User: The target is an addiction module antidote protein of the HigA family.

Target sequence: MTKQFKPTIKRRIRHPGEIFKQQFIVRYNLKIQDAANKLHINRVQLSRFLNGHDAVTVTLARKLEVATNVSAEYWLNRQARFNLHEAQRQQHEVQAESLFG

Starting minibinder: SEEDEDDLSPGENRANLRFMLDRVEQIKQSDDDDEKEDFFDLIMGVLRRRLKKTKSPKRREKVKELLMALKKAFSKGQYEEMLKLLEEFYSQ

Folding the sequences together gives this model.
Amino acid sequence: MTKQFKPTIKRRIRHPGEIFKQQFIVRYNLKIQDAANKLHINRVQLSRFLNGHDAVTVTLARKLEVATNVSAEYWLNRQARFNLHEAQRQQHEVQAESLFG
Amino acid sequence: SEEDEDDLSPGENRANLRFMLDRVEQIKQSDDDDEKEDFFDLIMGVLRRRLKKTKSPKRREKVKELLMALKKAFSKGQYEEMLKLLEEFYSQ
């Protein structure tokens, strides 16, 4: 029997694109094209970010900082947390050995 | 001259304050601790950017004090205190 999920830990870490979509695009009723123009990225790139398909790069994080006044470190840290949480959820194993035996 | 170097435009300051107060209201209305943390992290992100743009050591210390006070208030669920801290800081 497969065990059901346990709600005793944080169930989801939101992709930074979802946060940007909800707290900026949706909250302030922004047009996608206008946001893309202000970020100096094309609409397709922005759409992929909003849907969680593209990772935050340093360049994108710096553009988000200028556009939102939320630090680039925030966007990069959210991406890192999302990536680690996804790897844990998928039980993705890594091959590595201790440097110290 | 310190205030000129450290200050965002009046419009940016008003937008940042409004944004952060909105996040505190979302925190108060949320019944999900993970969600509250996400909103709080956005507030911290705005203030960390402010800190990077603040050159005056005295003003930088004031921003750092605000960051620490907000962390303490958030950890204690004192959301009205967070509102007061933000409003006082931006009323100067």
């Amino acid at each position: 029997m497969t065990k059901q999920f346990k709600p005793t830990i944080k169930r989801r870490i939101r992709h930074p694109g979802e946060i940007f979509k909800q707290q900026f695009i949706v909250r302030y009723n922004l047009k996608i094209q206008d946001a893309a123009n202000k970020l100096h990225i094309n609409r397709v790139q922005l759409s992929r970010f909003l849907n969680g398909h593209d990772a935050v790069t340093v360049t994108l994080a710096r553009k988000l900082e200028v556009a939102t006044n939320v630090s680039a470190e925030y966007w990069l840290n959210r991406q890192a947390r999302f990536n680690l949480h996804e790897a844990q959820r998928q039980q993705h194993e890594v091959q590595a050995e201790s440097l110290f035996g | 001259s310190e205030e000129d170097e450290d200050d965002l435009s009046p419009g940016e300051n008003r937008a940042n304050l409004r944004f952060m107060l909105d996040r505190v209201e979302q925190i108060k209305q949320s019944d999900d601790d993970d969600e509250k943390e996400d909103f709080f992290d956005l507030i911290m992100g705005v203030l960390r950017r402010r800190l990077k743009k603040t050159k005056s050591p005295k003003r930088r210390e004031k921003v750092k004090e605000l960051l620490m006070a907000l962390k303490k208030a958030f950890s204690k669920g004192q959301y009205e205190e967070m509102l007061k801290l933000l409003e006082e800081f931006y009323s100067q």

Advisor: Every structure and binding effect here is a computed prediction, not a measurement.

User: Binder Leu42, in helix 2, rests against target Ile19, Gln23, Val70 and Tyr74, while binder Val46 grazes Asn69 and Val70. Would the Leu42Met, Val46Asn mutant bind more weakly than the starting baseline, or more strongly?

Advisor: Far more weakly, by prediction. Asn46 hydrogen-bonds to the target's Asn69 backbone, but Met42 trades Ile19 and Val70 for Phe24. This largely hydrophobic patch may prefer the original branched, nonpolar pair.

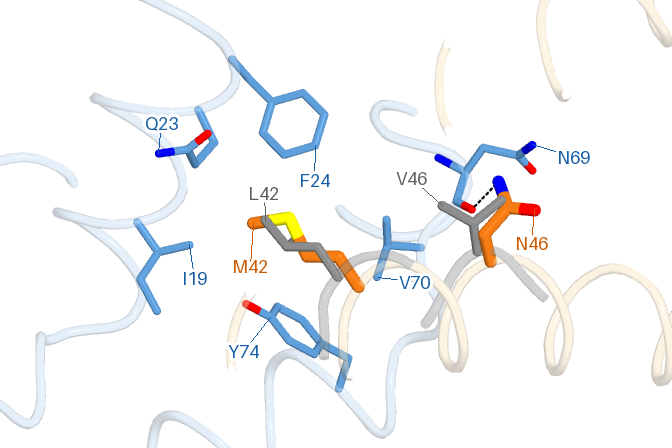
Leu42Met and Val46Asn near target Ile19, Phe24, Asn69 and Val70, with old side chains gray, new ones orange and target residues blue. The close-ups each come from a single predicted structure, whose polar contacts are dashed; the text follows the consensus of the predictions, so the two can differ.

User: Binder Asp38 forms salt bridges with target Arg14 and Arg78; binder Asp41 bridges Arg78 and Arg81 and touches Tyr74. Does Asp38Glu with Asp41Met improve binding?

Advisor: No, a regression is predicted. Glu38 keeps target Arg14 and adds Ile19, while Met41 retains only Tyr74. Leaving Arg78 without either acidic partner may be the cost.

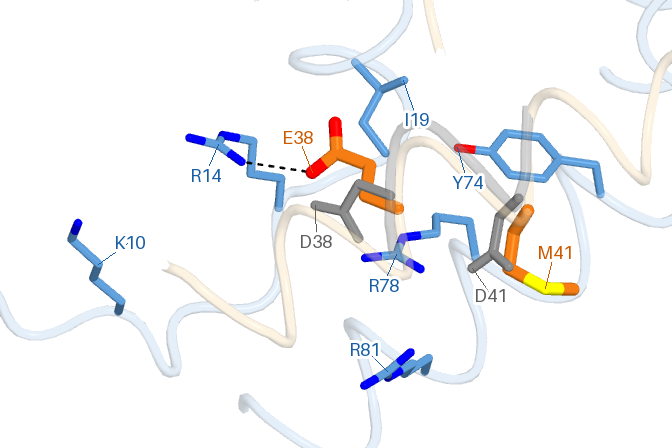
Asp38Glu and Asp41Met with target Arg14, Ile19, Tyr74, Arg78 and Arg81.

User: In helix 1, binder Asp22 just brushes target Arg27 and Tyr28. Does Asp22Leu loosen the binder's hold?

Advisor: Yes, the modelled hold is greatly reduced. Leu22 leans on target Arg27, but binder Asn16, Phe19 and Gln26 each lose packing. An acid probably suits the neighboring arginine better than a hydrocarbon does.

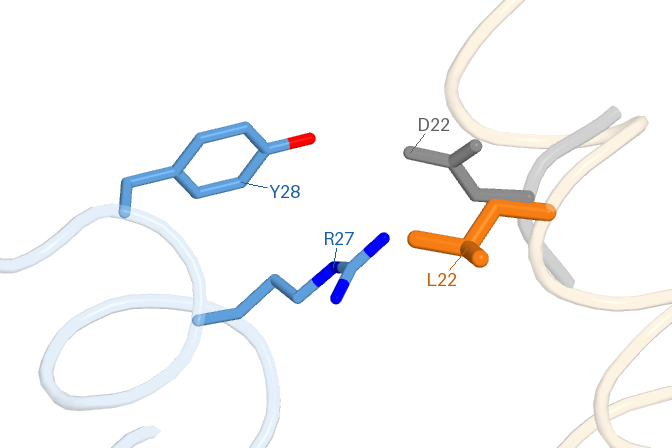
Asp22Leu beside target Arg27 and Tyr28.

User: Binder Arg18 and Glu37 have no lasting target contacts. Can Arg18Ser with Glu37Gln be regarded as beneficial?

Advisor: No, it is predicted to be inconsequential, probably because neither replacement engages the target. Binder Asp41 loses its bridge to target Arg78 without evident cost.

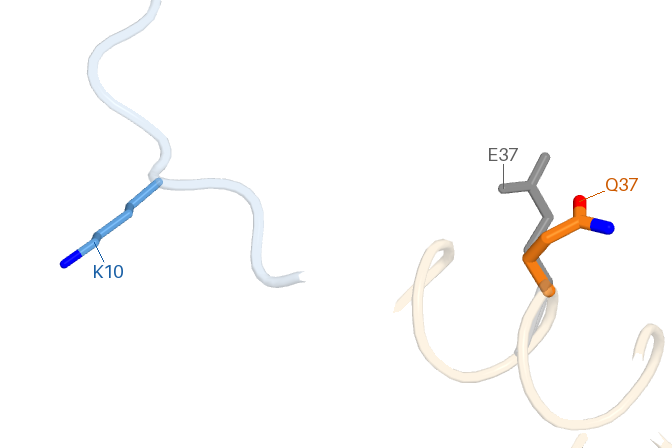
Glu37Gln with target Lys10.

User: Binder Glu12 skims target Asn69, which binder Asn16 both packs against and hydrogen-bonds to. True or false: Glu12Tyr with Asn16Ser would boost affinity.

Advisor: False; computed affinity stays level. Both new residues hydrogen-bond to target Asn69, and Tyr12 lies against it, perhaps replacing the packing that the smaller serine gives up.

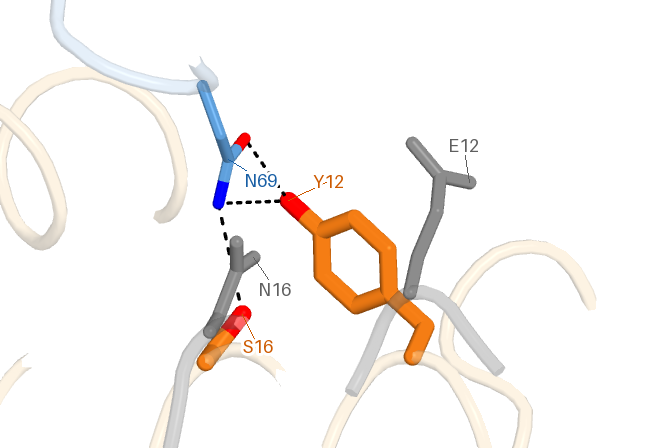
Glu12Tyr and Asn16Ser around target Asn69.

User: Binder Asp41 touches target Tyr74 and pairs with Arg78 and Arg81. Is Asp41Glu tolerated without loss of affinity?

Advisor: Yes, with predicted affinity unchanged. Glu41 lies against target Tyr74 and Arg78 but forms neither salt bridge. Those bridges may be dispensable, or new ones from binder Asp34 to target Arg11 and Arg81 may compensate.

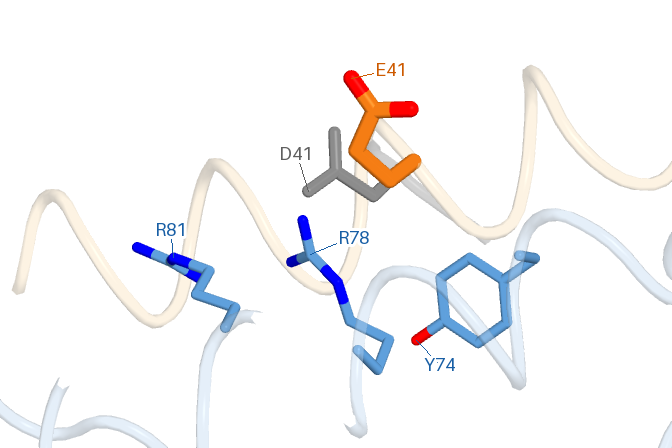
Asp41Glu with target Tyr74, Arg78 and Arg81.

User: Asp41Phe replaces that same aspartate, and Lys52His replaces a binder lysine bridging target Glu65 and Glu73. Would this double mutant bind more weakly than the baseline, or more strongly?

Advisor: More weakly, the prediction says. Phe41 keeps only target Tyr74, and His52 hardly reaches Glu73. Shorter and mostly neutral, histidine is probably a poor substitute between two acids, though either mutation could be responsible.

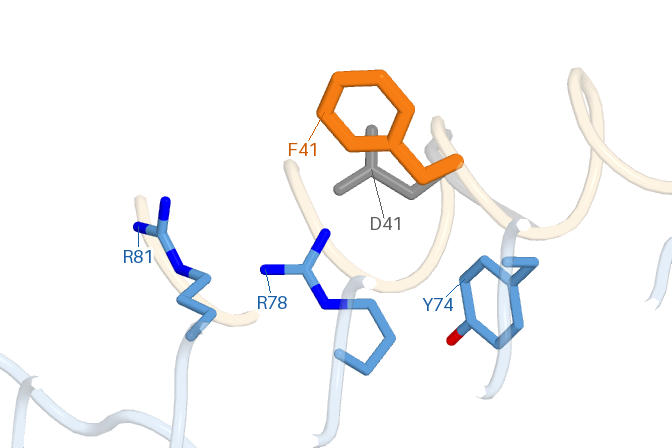
Asp41Phe with target Tyr74, Arg78 and Arg81.

User: Binder Leu8, in a loop, makes no stable target contact, and binder Arg48 grazes target Ser71. Does Leu8Phe with Arg48Gln improve binding?

Advisor: Yes, an improvement is predicted, and this mutant becomes the baseline. Phe8 still lacks a steady partner and Gln48 still grazes Ser71, so their contacts do not explain it. Elsewhere, binder Asp22 and Arg23 gain hydrogen bonds to target Tyr28.

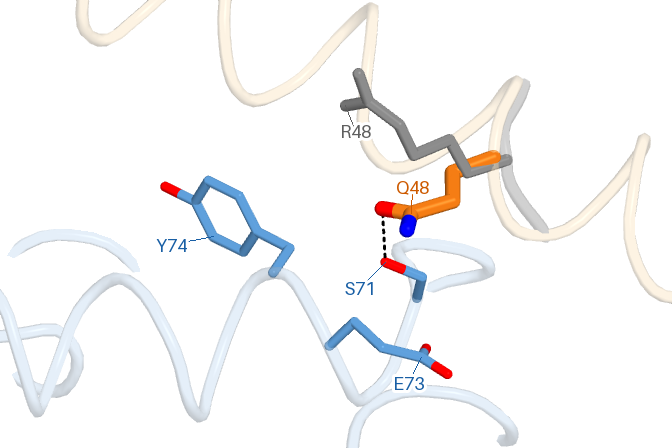
Arg48Gln near target Ser71, Glu73 and Tyr74.

User: Binder Asp22 now bridges target Arg27 and hydrogen-bonds to Tyr28, while binder Asp41 pairs with Arg78 and Arg81. Does Asp22Tyr with Asp41Ala reduce the hold?

Advisor: Yes, the predicted hold falls sharply. Tyr22 rests on target Arg27 and Ala41 on Tyr74, with those polar links gone. This echoes Asp22Leu, suggesting that the acid at 22 matters, although Ala41 may contribute.

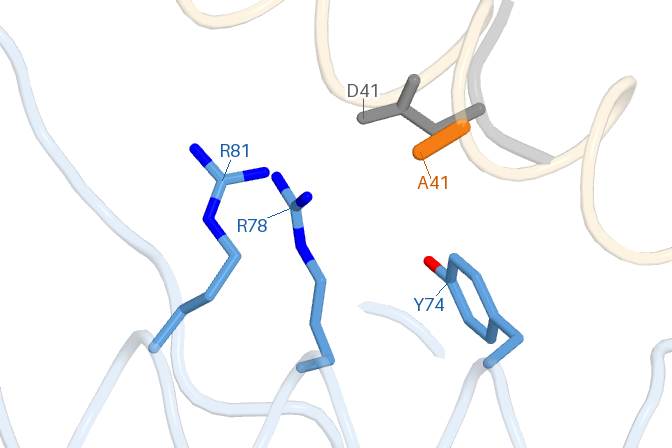
Asp41Ala with target Tyr74, Arg78 and Arg81.

User: Binder Glu35 has no persistent target contact in this baseline. Can Glu35Tyr be considered beneficial?

Advisor: No, its computed effect is negligible. Tyr35 hydrogen-bonds to target Arg12 and lies against Arg14, but contacts with these possibly mobile loop residues may be worth little.

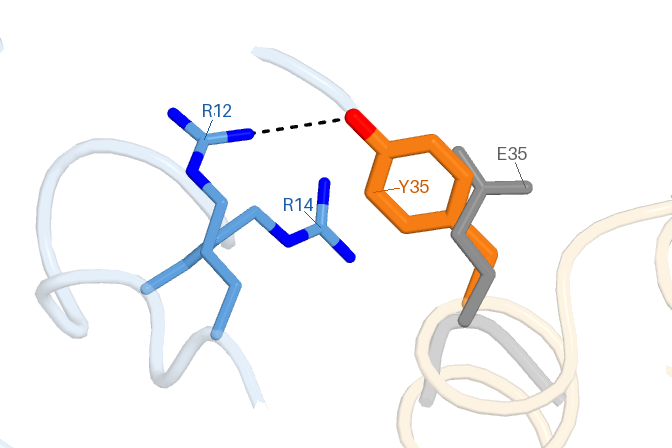
Glu35Tyr beside target Arg12 and Arg14.

User: Binder Phe19 nestles against target Phe24, Tyr28 and Val70. Binder Arg49 lies along target Glu65, Asn69 and Ser71, hydrogen-bonding to Asn69. True or false: Phe19Ile with Arg49Tyr would raise affinity.

Advisor: False; predicted affinity goes down. Ile19 only brushes target Tyr28, while Tyr49 adds Val70 but loses the hydrogen bond. Binder Asn16 also lets go of Asn69. Lost aromatic packing and lost polar contacts are both plausible causes.

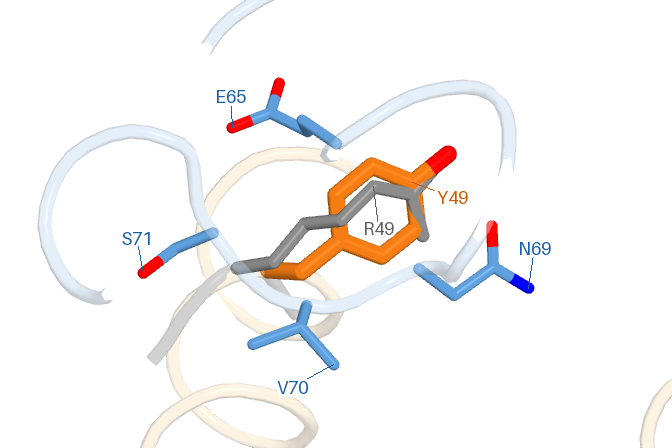
Arg49Tyr with target Glu65, Asn69, Val70 and Ser71.

User: At that same binder arginine, lying along target Glu65, Asn69 and Ser71, is Arg49Asn tolerated without loss of affinity?

Advisor: Yes, and modelled affinity even improves, so Asn49 joins the baseline. It keeps those packing partners and hydrogen-bonds to the target's Asn69 backbone. A short amide probably sacrifices less freedom on binding than a long arginine.

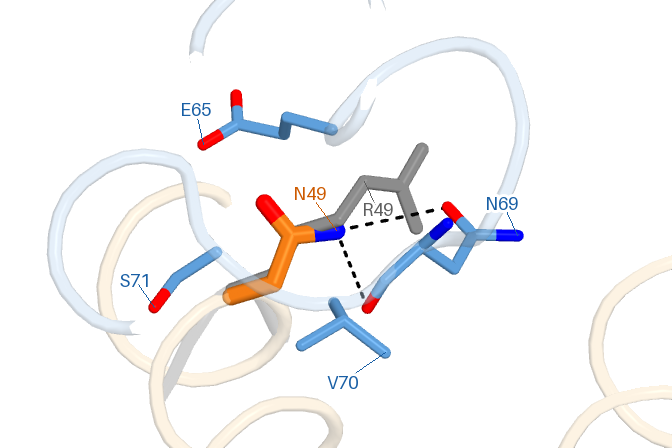
Arg49Asn with target Glu65, Asn69, Val70 and Ser71.

User: Binder Gly45 shares a backbone-to-backbone hydrogen bond with target Ser71, and binder Val46 skims Asn69 and Val70. Would Gly45Tyr with Val46Met weaken binding or strengthen it?

Advisor: It is expected to weaken it. The backbone bond survives, Tyr45 meets target Ser71, Glu73 and Tyr74 and hydrogen-bonds to Asn77, and Met46 presses on Asn69 and Val70. These added contacts do not explain the loss; the extra bulk may hinder a close fit.

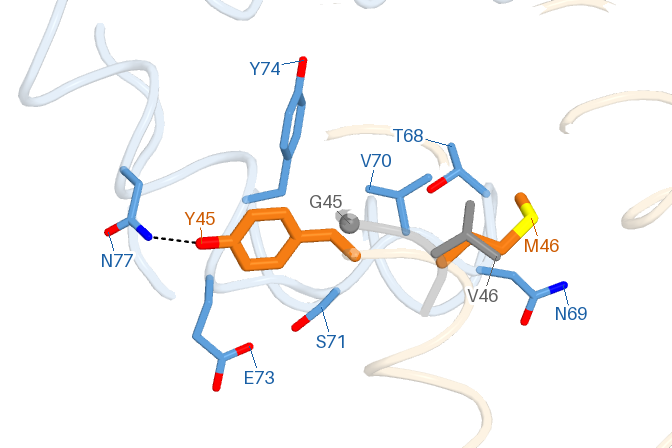
Gly45Tyr and Val46Met with target Asn69, Val70, Ser71, Glu73, Tyr74 and Asn77.

User: Binder Phe8 now grazes target Asn69, and binder Gln48 hydrogen-bonds to Ser71. Is Phe8Glu with Gln48Tyr an improvement?

Advisor: No, predicted binding worsens. Glu8 finds no steady partner, Tyr48 exchanges the hydrogen bond for packing against target Glu73, and binder Lys53 loses its bridge to target Glu65. The lost polar links may outweigh the new packing.

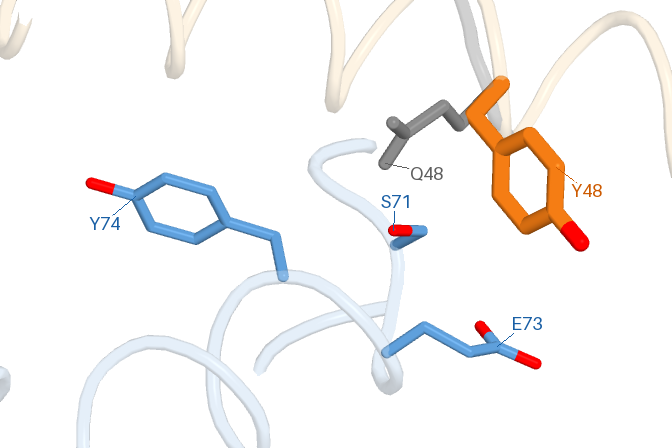
Gln48Tyr near target Ser71, Glu73 and Tyr74.

User: Binder Asn16 touches and hydrogen-bonds to target Asn69, while binder Phe39 rests on target Gln23. Does Asn16Ser with Phe39His weaken the hold?

Advisor: No, the modelled hold is essentially unaffected. Ser16 preserves the hydrogen bond, and His39 makes only glancing contact with Gln23. Close packing at 39 seems dispensable.

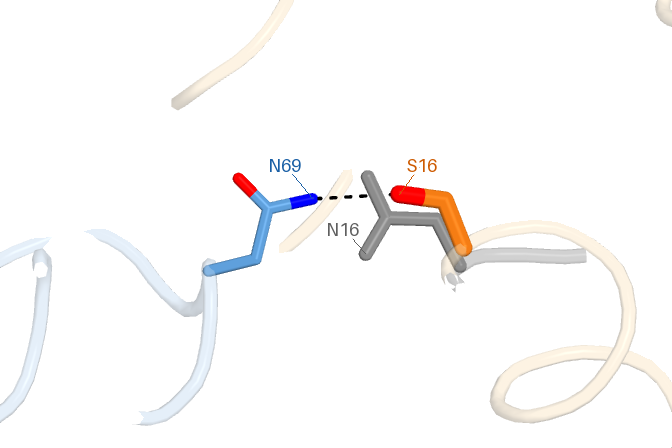
Asn16Ser beside target Asn69.

User: Binder Glu12 has no stable target contact, while binder Asp38 pairs with target Arg78. Can Glu12Ala with Asp38Ala be regarded as beneficial?

Advisor: No, it is predicted to be highly detrimental. Ala12 stays unengaged, and Ala38 touches target Ile19 but cannot form a salt bridge. Binder Asp22 also loses its bridge to target Arg27. Removing the charge at 38 is the likelier cause, though it is not tested alone.

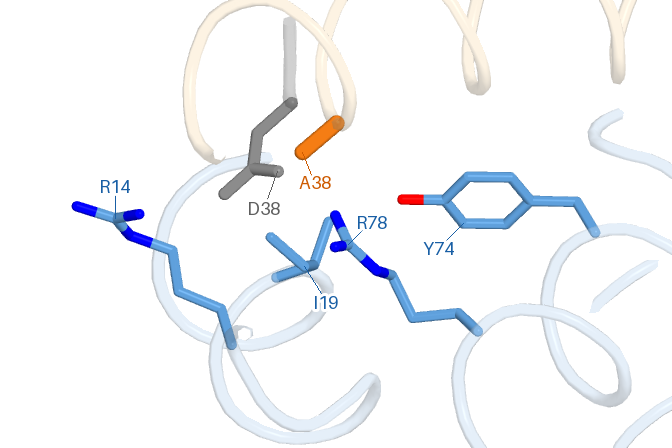
Asp38Ala with target Arg14, Ile19, Tyr74 and Arg78.

User: Binder Ile27 lacks a steady target partner, and binder Phe39 leans on target Gln23. True or false: Ile27Met with Phe39Leu would boost affinity.

Advisor: True, computed affinity goes up, and both mutations enter the baseline. Met27 stays off the target and Leu39 only brushes Gln23, so direct contacts offer no explanation. The binder's helices may settle differently: its Arg23 gains packing against target Gln23, although its Asp22 loses the hydrogen bond to Tyr28.

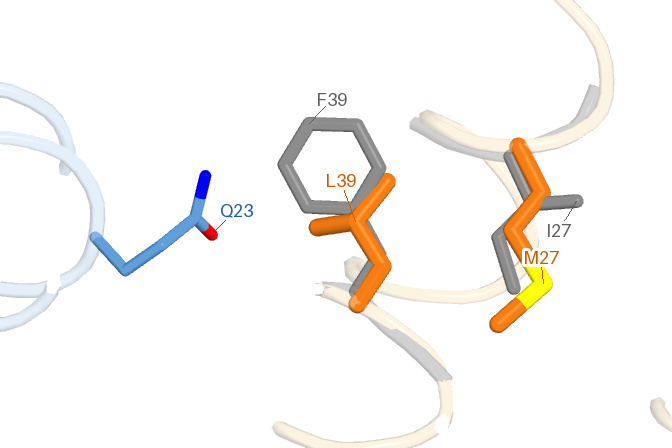
Ile27Met and Phe39Leu with target Gln23.

User: Binder Leu39 grazes target Gln23, and binder Gly45 bonds to the Ser71 backbone. Is Leu39Met with Gly45Leu tolerated without loss of affinity?

Advisor: No, a large loss is predicted. No reliable bound arrangement emerges, so new contacts cannot be assigned. Crowding at 45 would fit the Gly45Tyr result, but both mutants carry a second change.

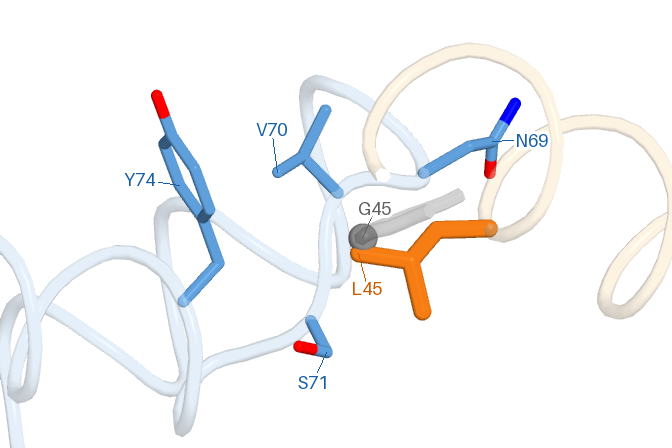
Gly45Leu with target Asn69, Val70, Ser71 and Tyr74.

User: Binder Asp41 still bridges target Arg78 and Arg81. Would Asp41Asn bind more weakly than the baseline, or more strongly?

Advisor: Probably neither; the predictions are roughly equal, and the baseline stands. Asn41 only skims target Tyr74, Arg78 and Arg81. As with Asp41Glu, the salt bridges at this position appear optional.

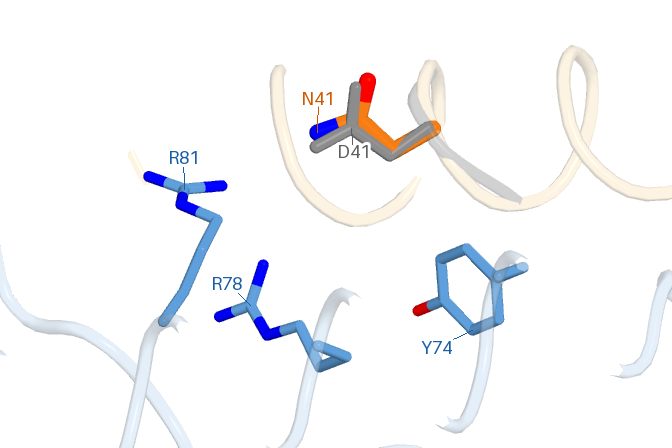
Asp41Asn with target Tyr74, Arg78 and Arg81.

User: Which design is best overall?

Advisor: The one carrying Leu8Phe, Ile27Met, Phe39Leu, Arg48Gln and Arg49Asn. It is predicted to bind far better than the start, with a confidently modelled interface.

Its sequence: SEEDEDDFSPGENRANLRFMLDRVEQMKQSDDDDEKEDLFDLIMGVLQNRLKKTKSPKRREKVKELLMALKKAFSKGQYEEMLKLLEEFYSQ

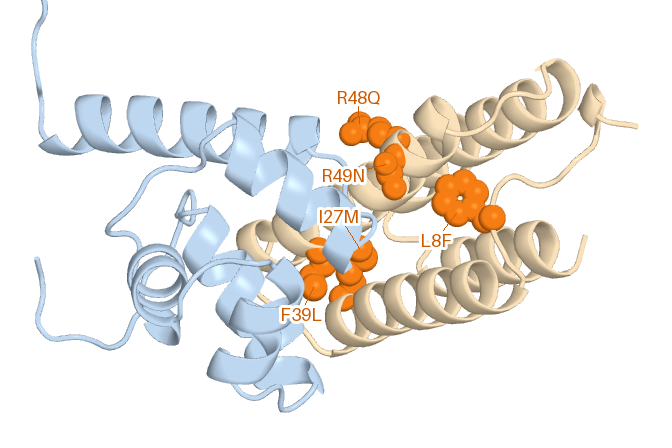
The whole final complex, with the target pale blue, the binder pale orange and side chains that differ from the start as orange spheres.

User: What does this target want from a binder?

Advisor: The predictions favor a hydrophobic center, with binder Phe19 against target Phe24 and Tyr28, and binder Leu42 against Ile19, Val70 and Tyr74. Around it they favor complementary charges: binder Asp22 for target Arg27, Asp38 for Arg78, and Lys52 for Glu65 and Glu73. Of these binder residues, only Asp22 is tested alone.

Along the target's loop from Asn69 to Ser71, they favor a close approach, with glycine at binder position 45, a small hydrogen-bonding residue at 16 and a short amide at 49, the one gain traced to a single mutation. Phe8 with Gln48, and Met27 with Leu39, help as pairs for unclear reasons. Binder position 41 accepts aspartate, glutamate or asparagine, while nonpolar residues there appear only in double mutants that fare worse.

The predictions argue against bulk at 45, replacing the aspartates at 22 and 38, and trading polar links for extra packing at 48 and 49.